The target is Plethodontid modulating factor, from Plethodontinae.

Target sequence: MRSTALLIVLVALFSTGEALRCYELDGTIVECEPGNDDICMYFNDGAEEFRRCGMRGECEDIDAIMKTDSTTFQCCSDDLCNA

Starting nanobody, numbered sequentially along the chain: QVQLVESGGGSVQPGGSLRLSCVVSGYSISNFYMGWFRQVPGKGLEWVSGINGRNGNTYYADSVKGRFTISQDNAKNTVYLQMNSLKPEDTAMYYCAALRIHRYDYSIDLYWGKGTQVTVSS

Computed backbone of the complex, before any changes:
Amino acid sequence: MRSTALLIVLVALFSTGEALRCYELDGTIVECEPGNDDICMYFNDGAEEFRRCGMRGECEDIDAIMKTDSTTFQCCSDDLCNA
Amino acid sequence: QVQLVESGGGSVQPGGSLRLSCVVSGYSISNFYMGWFRQVPGKGLEWVSGINGRNGNTYYADSVKGRFTISQDNAKNTVYLQMNSLKPEDTAMYYCAALRIHRYDYSIDLYWGKGTQVTVSS
């Protein structure tokens, strides 16, 4: 392994702040990218099902129009919270 | 692009009926979550009713259950709100809204109409 590659890994390990991580539907864990990293989302209305990273505005939009109970739609901001 | 146009508002006496229409252009309502909202000036927006365009399931606020019926006509790309047994407290500007969840990346878009006035007074 090159010294440059080791330094990059070490800097990443000591970075300040935690990037939010979320599950995808297949169980894959993703690190949310800037601009899509406010919340983790789970959605299931029987016709569509998904898990992903997202933004708070999306959660507000879904909540406003669907008025579904929490078992159909969840937004959460803790790491890996959308299991 | 996507546009929502409400119509069917007006003035009626208590106990009367009105049917609101929301004509959608630019996308099929069978792929939207559609809702009706209402607002009295100086008050917050109140959710009234919703329909899942994909499966036809319908939902109602407690204040309108048994009096209002939401429905859709896919051939006309139109969502309706049949309002029966109208009360003075149903007086408001009524808006339709559409939530699109994109199939492959599940991104979210929300569209609003401009509103139609309903006035219930003796």
């Amino acid at each position: 392994m090159r010294s440059t590659a080791l330094l990059i890994v070490l800097v990443a390990l000591f970075s300040t702040g935690e990037a939010l991580r979320c599950y995808e539907l297949d169980g894959t864990i993703v690190e949310c990218e800037p601009g899509n990293d406010d919340i983790c989302m789970y959605f299931n209305d029987g016709a569509e099902e998904f898990r992903r990273c997202g933004m708070r505005g999306e959660c507000e939009d879904i909540d406003a129009i669907m008025k579904t109970d929490s078992t159909t739609f969840q937004c959460c901001s803790d790491d890996l919270c959308n299991a | 692009q996507v546009q929502l146009v409400e119509s069917g508002g007006g003035s009626v006496q208590p106990g009367g009926s009105l049917r609101l229409s929301c004509v959608v252009s630019g996308y099929s309502i069978s792929n939207f979550y559609m809702g009706w909202f209402r607002q009295v000036p100086g008050k917050g927006l109140e959710w009234v009713s919703g329909i899942n365009g994909r499966n036809g399931n319908t939902y109602y606020a407690d204040s309108v259950k048994g009096r209002f019926t939401i429905s859709q006509d896919n051939a006309k790309n139109t969502v309706y709100l049949q309002m029966n047994s109208l009360k003075p407290e149903d007086t408001a500007m009524y808006y339709c809204a559409a939530l699109r969840i994109h199939r492959y990346d599940y991104s979210i878009d929300l569209y609003w109409g401009k509103g139609t006035q309903v006035t219930v007074s003796s």

The structures and outcomes here are all computed rather than measured, with each verdict resting on how a predicted interface scores.

## Mutant 1

L99R+D105S+I108L is far inferior to the starting design by the score, so the start remains the incumbent. In the binder's CDR3, L99 originally lies against the target's helical D61, I62 and I65, I108 meets target E58 and I62, and D105 only grazes target R52. The mutant has no reliable pose, so its contacts can't be read. Putting a charged arginine against the isoleucines is a plausible cause, but it isn't tested alone.

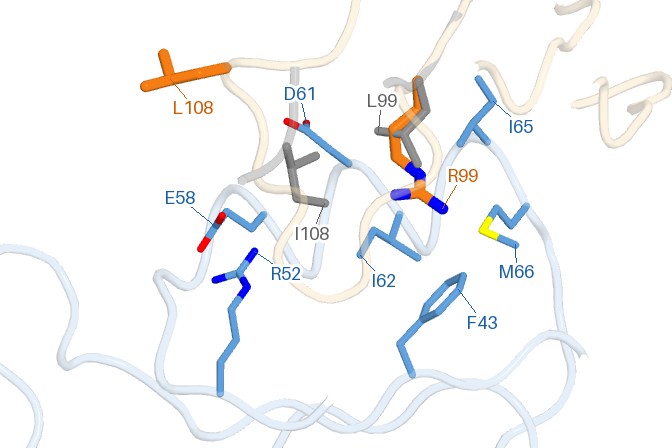
L99R and I108L, laid onto the earlier pose near target D61, I62 and I65, with old side chains gray, new ones orange and target residues blue. The close-ups each come from a single predicted structure, whose polar contacts are dashed; a bond that most other predictions lack is treated as absent in the text.

## Mutant 2

Y33R+Y106H is superior by the score and becomes the incumbent. In CDR1, Y33 contacts the target's F43, D45 and M66, with a hydrogen bond to D45. Arginine gives up F43, keeps M66 and forms a salt bridge with D45. In CDR3, H106 retains the tyrosine's contact with target F50 and its backbone hydrogen bond to target R52, while adding a hydrogen bond to target E48. Both mutations seem to suit this acidic loop, though their shares can't be separated.

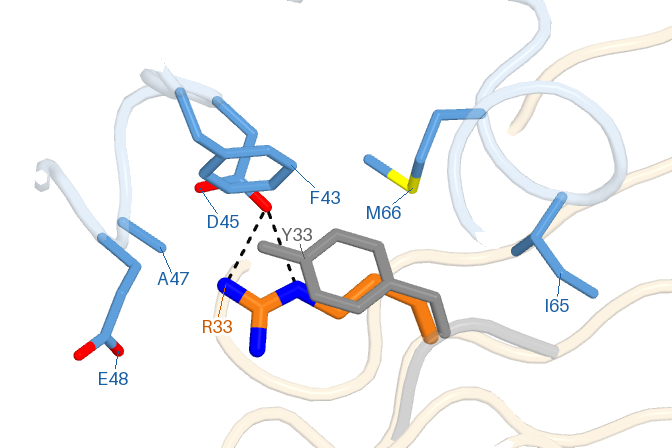
Y33R beside target F43, D45, E48 and M66.

## Mutant 3

S107Q leaves the score about level and is not kept. Serine and glutamine at this CDR3 position both only skim the target's R52 and E58, so the longer side chain finds nothing new. The neighboring binder residue H106 loses its hydrogen bond to target E48, at no evident cost.

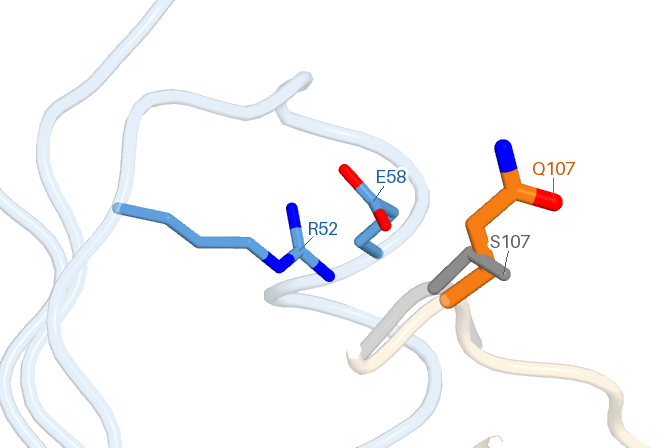
S107Q near target R52 and E58.

## Mutant 4

With Y59K, the mutant is superior by the score and takes over as incumbent. The CDR2 tyrosine rests against target T68 and hydrogen-bonds to target S70, whereas lysine bonds to the backbone of target K67. Binder R33 also gains a salt bridge with target E48. A flexible, positive donor may suit this loop on an acidic target better than a ring does.

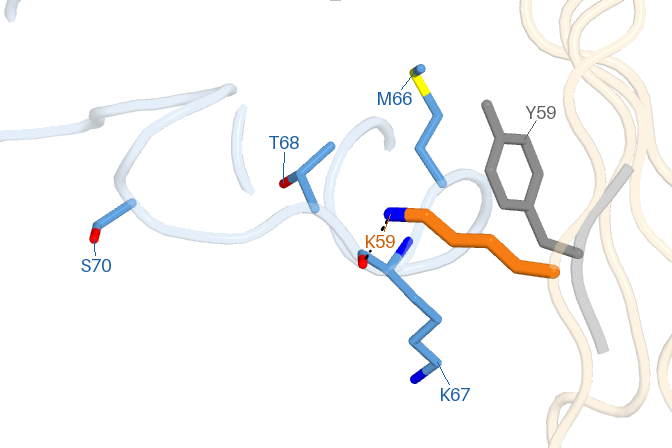
Y59K with target K67, T68 and S70.

## Mutant 5

N31G+M34F+S107Q roughly ties the incumbent, which stays. In CDR1, position 31 has no lasting target contact with either residue, and position 34 only brushes target I65 with either. Binder Q107 remains marginal, near target R52. Binder R33 loses its bridge to target E48 and binder I101 leaves target F50, which suggests these contacts are dispensable.

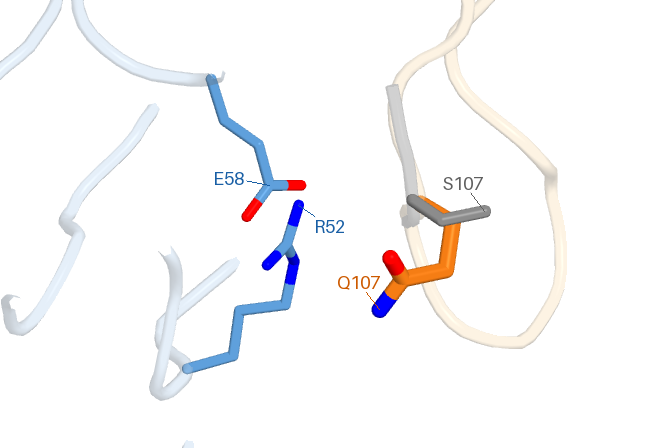
S107Q alongside target R52 and E58.

## Mutant 6

R54A+D105Q+I108M comes out inferior by the score and is dropped. Alanine removes the CDR2 arginine's salt bridge with target E48 and most of its contact with target A47. Binder Q105 gains a backbone hydrogen bond to target R52, and M108 extends beyond target E58 and I62 to M41 and F50.

Binder H102 and R103 also engage the target's strand, while binder R33 and H106 lose contacts with target E48, and binder L99 leaves target M66. CDR3 appears to settle differently, and its extra contacts don't add up to a better design.

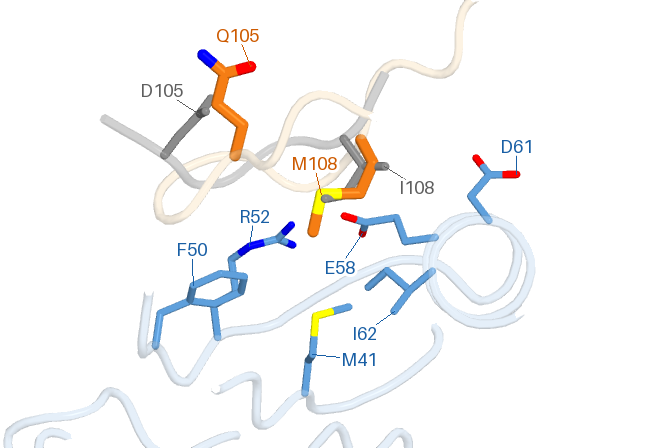
I108M and D105Q among target M41, F50, R52, E58 and I62.

## Mutant 7

By the score, S107I is inferior, and the incumbent keeps its serine. Isoleucine makes the same glancing approach to target R52 and E58, so the contacts don't explain the decline. A branched, hydrophobic side chain may be awkward beside these charged residues.

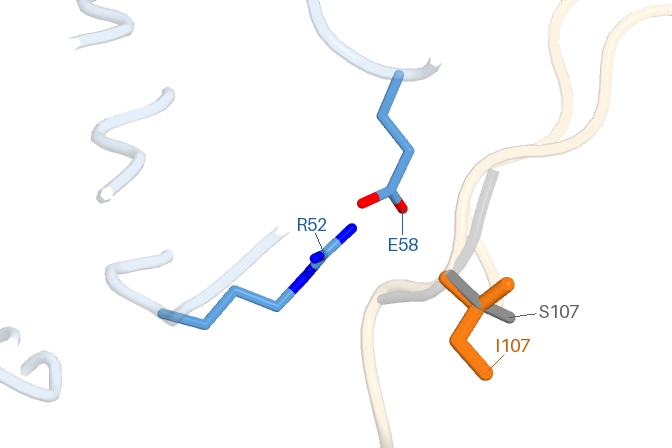
S107I near target R52 and E58.

## Mutant 8

M34V+R54H+K59E is inferior by the score, so nothing is carried forward. Binder V34 stays peripheral to target I65, and H54 keeps target A47 but lacks the salt bridge to target E48. Binder E59 trades the hydrogen bond with target K67's backbone for one with T68, while still touching K67.

Binder R33 and H106 lose contacts with target E48, and binder L99 loses target M66. Replacing positive charges and adding a negative one could be unfavorable against an acidic target, but no single mutation can be blamed.

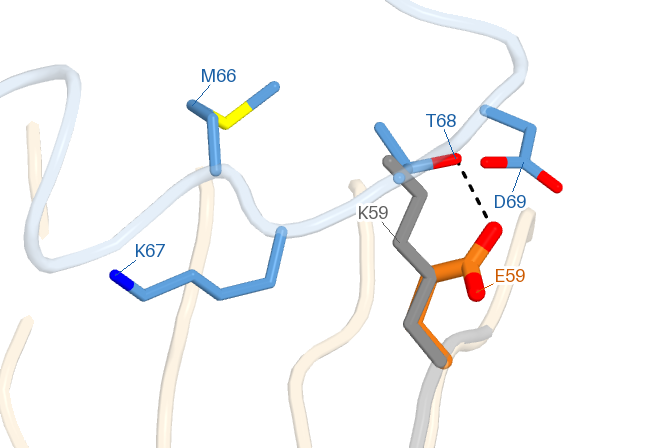
K59E beside target K67 and T68.

## Mutant 9

M34F+R54A+I108L proves superior by the score, and all three mutations enter the incumbent. Binder F34 only grazes target I65, as methionine does, and L108 meets target E58 and I62, as isoleucine does. Binder A54 gives up the bridge to target E48 and hardly reaches A47. Binder R33 loses its E48 bridge too, and binder L99 loses target D61 and M66.

The contacts don't account for this gain. R54A and I108L have each appeared in an inferior mutant, which shows how little a combined result says about one member.

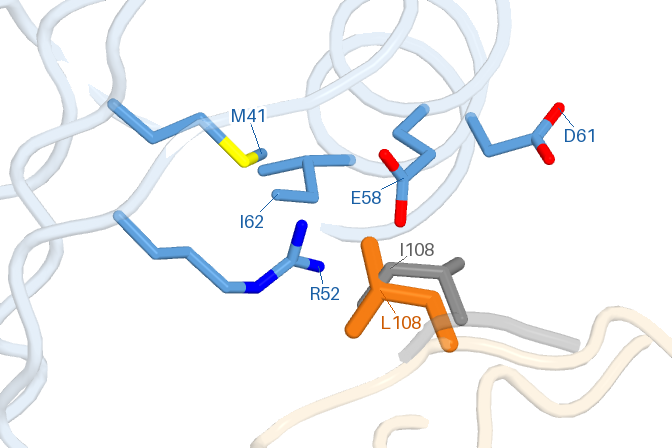
I108L against target E58 and I62.

## Mutant 10

The score hardly moves with N31G+S107Q+D109T, and the incumbent stands. Binder positions 31 and 109 have no persistent target contact before or after, and position 107 still just skirts target R52. Binder L99 regains target D61 without apparent benefit. These positions seem too peripheral for such swaps to matter.

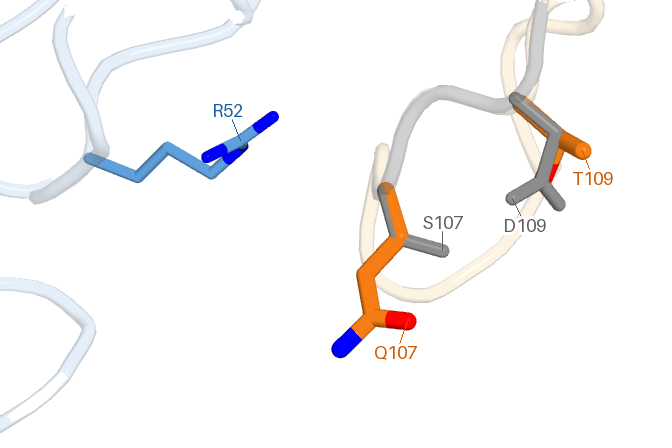
S107Q and D109T, with target R52.

## Mutant 11

R33Y+H106Y+L108I, which restores three starting residues, is inferior by the score and is discarded. Binder Y33 keeps target M66 but offers D45 a hydrogen bond in place of a salt bridge. Binder Y106 keeps target F50 and R52 but loses the bond to E48, and I108 has the same partners as leucine.

Binder N52 and N55 also lose their hydrogen bonds to target D45, and framework W47 loses its bond to the backbone of target I65. Binder I101 regains target F50 and binder L99 regains target D61, but the thinner polar network probably matters more.

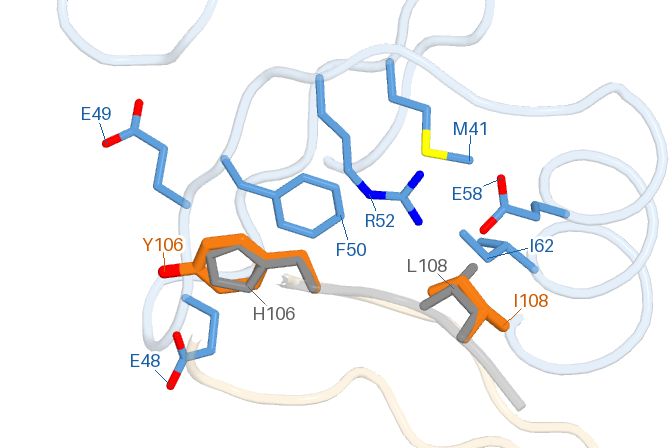
H106Y and L108I among target E48, F50, R52, E58 and I62.

## Mutant 12

L99A is far inferior by the score, so leucine stays. It sits against I62 and I65 on the target helix, whereas alanine scarcely reaches I65. Binder L108 also loses target E58. This single mutation suggests that position 99 is a hydrophobic anchor whose bulk is needed, which fits the result for the mutant carrying L99R.

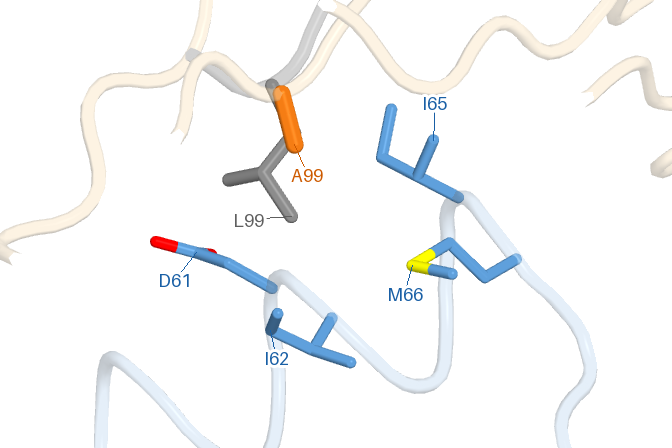
L99A facing target D61, I62, I65 and M66.

## Mutant 13

Y104E+S107Q scores about the same as the incumbent and is not adopted. Binder position 104 has no stable target contact as tyrosine or glutamate, and Q107 only brushes target R52 and E58. Even within CDR3, a drastic change of chemistry can pass unnoticed at a position that doesn't engage the target.

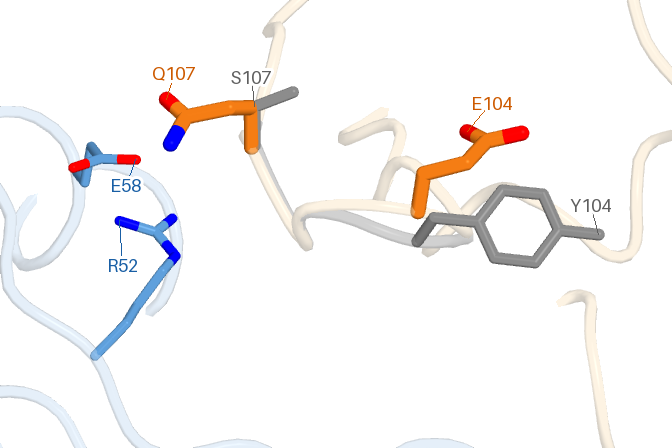
S107Q and Y104E, with target R52 and E58.

## Mutant 14

S107M+L108R+L110N is inferior to the incumbent by the score and is set aside. Binder M107 remains marginal, now near target E58. Binder R108 leaves target E58 and I62 for G57 and a salt bridge with D61. Binder N110 hydrogen-bonds to target D61 but gives up leucine's contact with I65.

Binder H106 loses its hold on target E48, F50 and R52, although binder L99 and I101 gain contacts. The new polar bonds apparently don't repay the loss of hydrophobic cover on the helix and of histidine's grip.

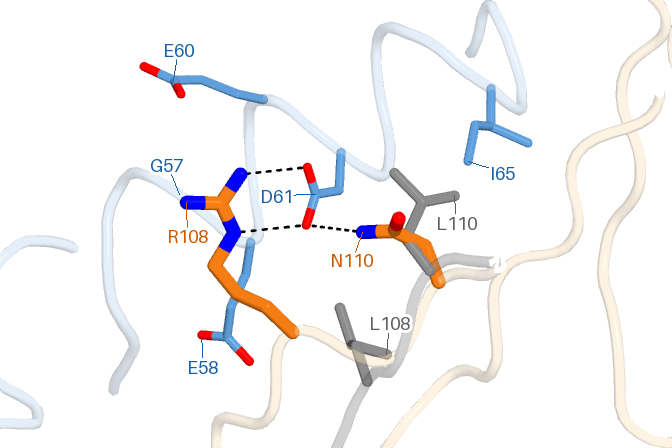
L108R and L110N near target G57, E58, D61 and I65, with the old binder laid onto the new pose.

## Mutant 15

For R33Y+F34L, the result is inferior by the score, and neither mutation is kept. Binder Y33 again reduces the salt bridge with target D45 to a hydrogen bond, while L34 stays at the fringe of target I65. As in mutant 11, binder N52, N55 and W47 lose their hydrogen bonds, and gains around target A64 and M66 don't compensate. The repeated pattern suggests that R33 supports the surrounding network, though neither mutant isolates it.

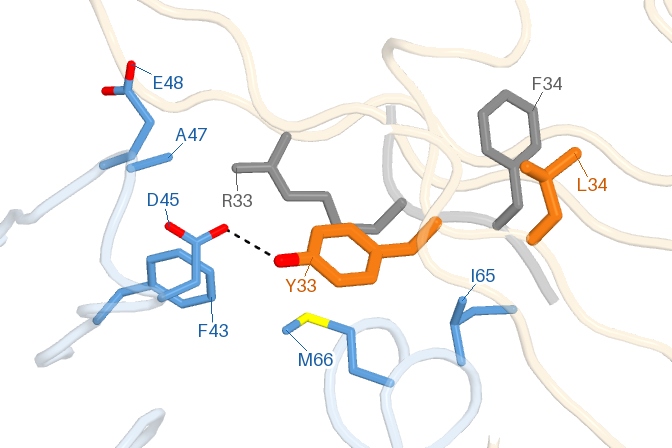
R33Y and F34L near target D45, I65 and M66.

## Mutant 16

D105P+L110Y ends up far inferior by the score, leaving the incumbent unchanged. Binder D105 only grazes target R52, while proline presses against target N36, R52 and C53. Binder Y110 keeps leucine's partners, target D61 and I65.

Binder I101, H102 and R103 gain contacts, but binder L99 loses target I65, and binder H106 loses target F50 and its bond to E48. Proline's rigidity or tyrosine's bulk may shift CDR3 away from these more useful contacts.

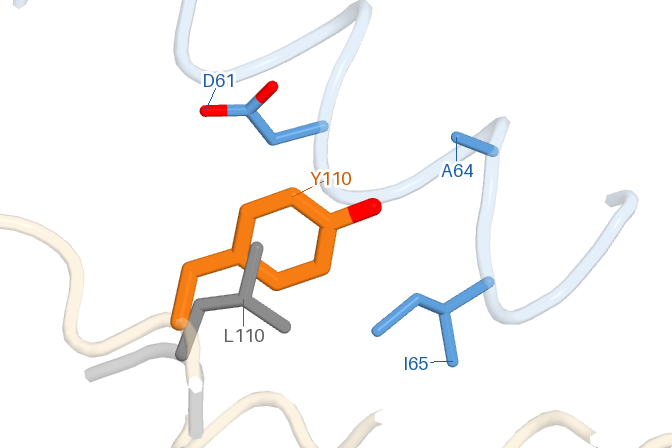
L110Y beside target D61, A64 and I65.

## Mutant 17

S107Q, tried alone on the current incumbent, again makes no real difference to the score. Serine skims target R52, and glutamine skims R52 and E58. The position seems indifferent between these polar residues, and serine stays.

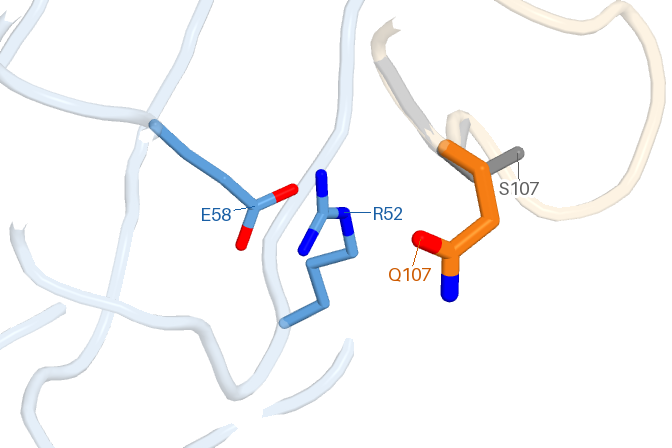
S107Q next to target R52 and E58.

## Mutant 18

A54R is inferior by the score, so alanine is retained. Arginine restores fuller contact with target A47, but not the earlier salt bridge with target E48. This isolates a preference for alanine in this background, which the contacts don't explain. Perhaps a long, charged side chain without a partner costs more than it contributes.

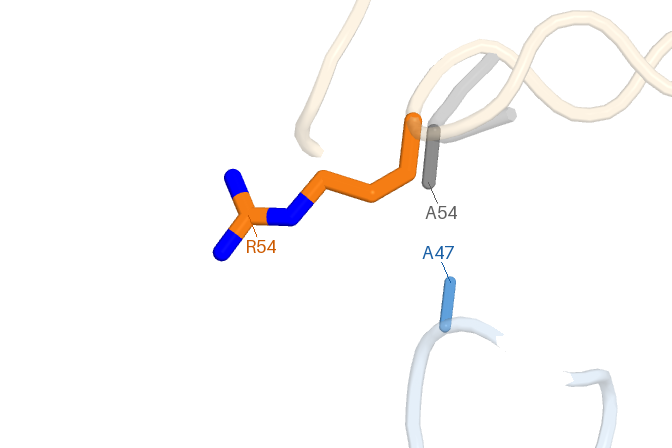
A54R beside target A47.

## What the predictions favor

The best design is mutant 9, which carries Y33R+M34F+R54A+Y59K+Y106H+I108L. It is far superior to the start by the score, and its interface is predicted with confidence.

Final sequence: QVQLVESGGGSVQPGGSLRLSCVVSGYSISNFRFGWFRQVPGKGLEWVSGINGANGNTKYADSVKGRFTISQDNAKNTVYLQMNSLKPEDTAMYYCAALRIHRYDHSLDLYWGKGTQVTVSS

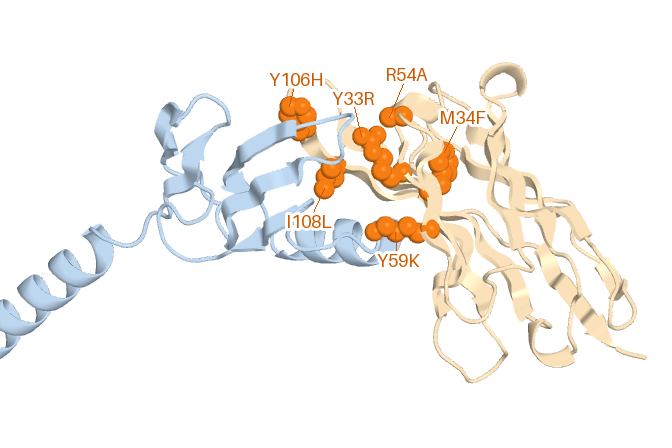
The final complex, with the target pale blue, the binder pale orange and side chains that differ from the start as orange spheres.

The predictions favor hydrophobic cover for the target helix around I62 and I65. Binder L99 is the clearest requirement, accompanied by L108, L110 and framework F37. On the target's strands, binder I101 covers F43, while binder H106 lies against F50 and makes a backbone hydrogen bond to R52.

The target's loops favor hydrogen-bond donors and well-placed positive charge. Binder R33 pairs with target D45, supported by binder N52 and N55, and binder H106 bonds to target E48. Binder K59 and W47 bond to the target backbone at K67 and I65, respectively. Position 54 does better as alanine than as arginine, and binder positions 31, 104 and 109 tolerate the swaps tried.

Avoid shrinking L99 or putting isoleucine at binder position 107. Combined mutants also argue, less directly, against charged or polar replacements for the helix-facing leucines, tyrosine at 33, glutamate at 59, and proline at 105 together with tyrosine at 110. Extra contacts are a poor guide to predicted binding when they come at the expense of L99, R33 or H106.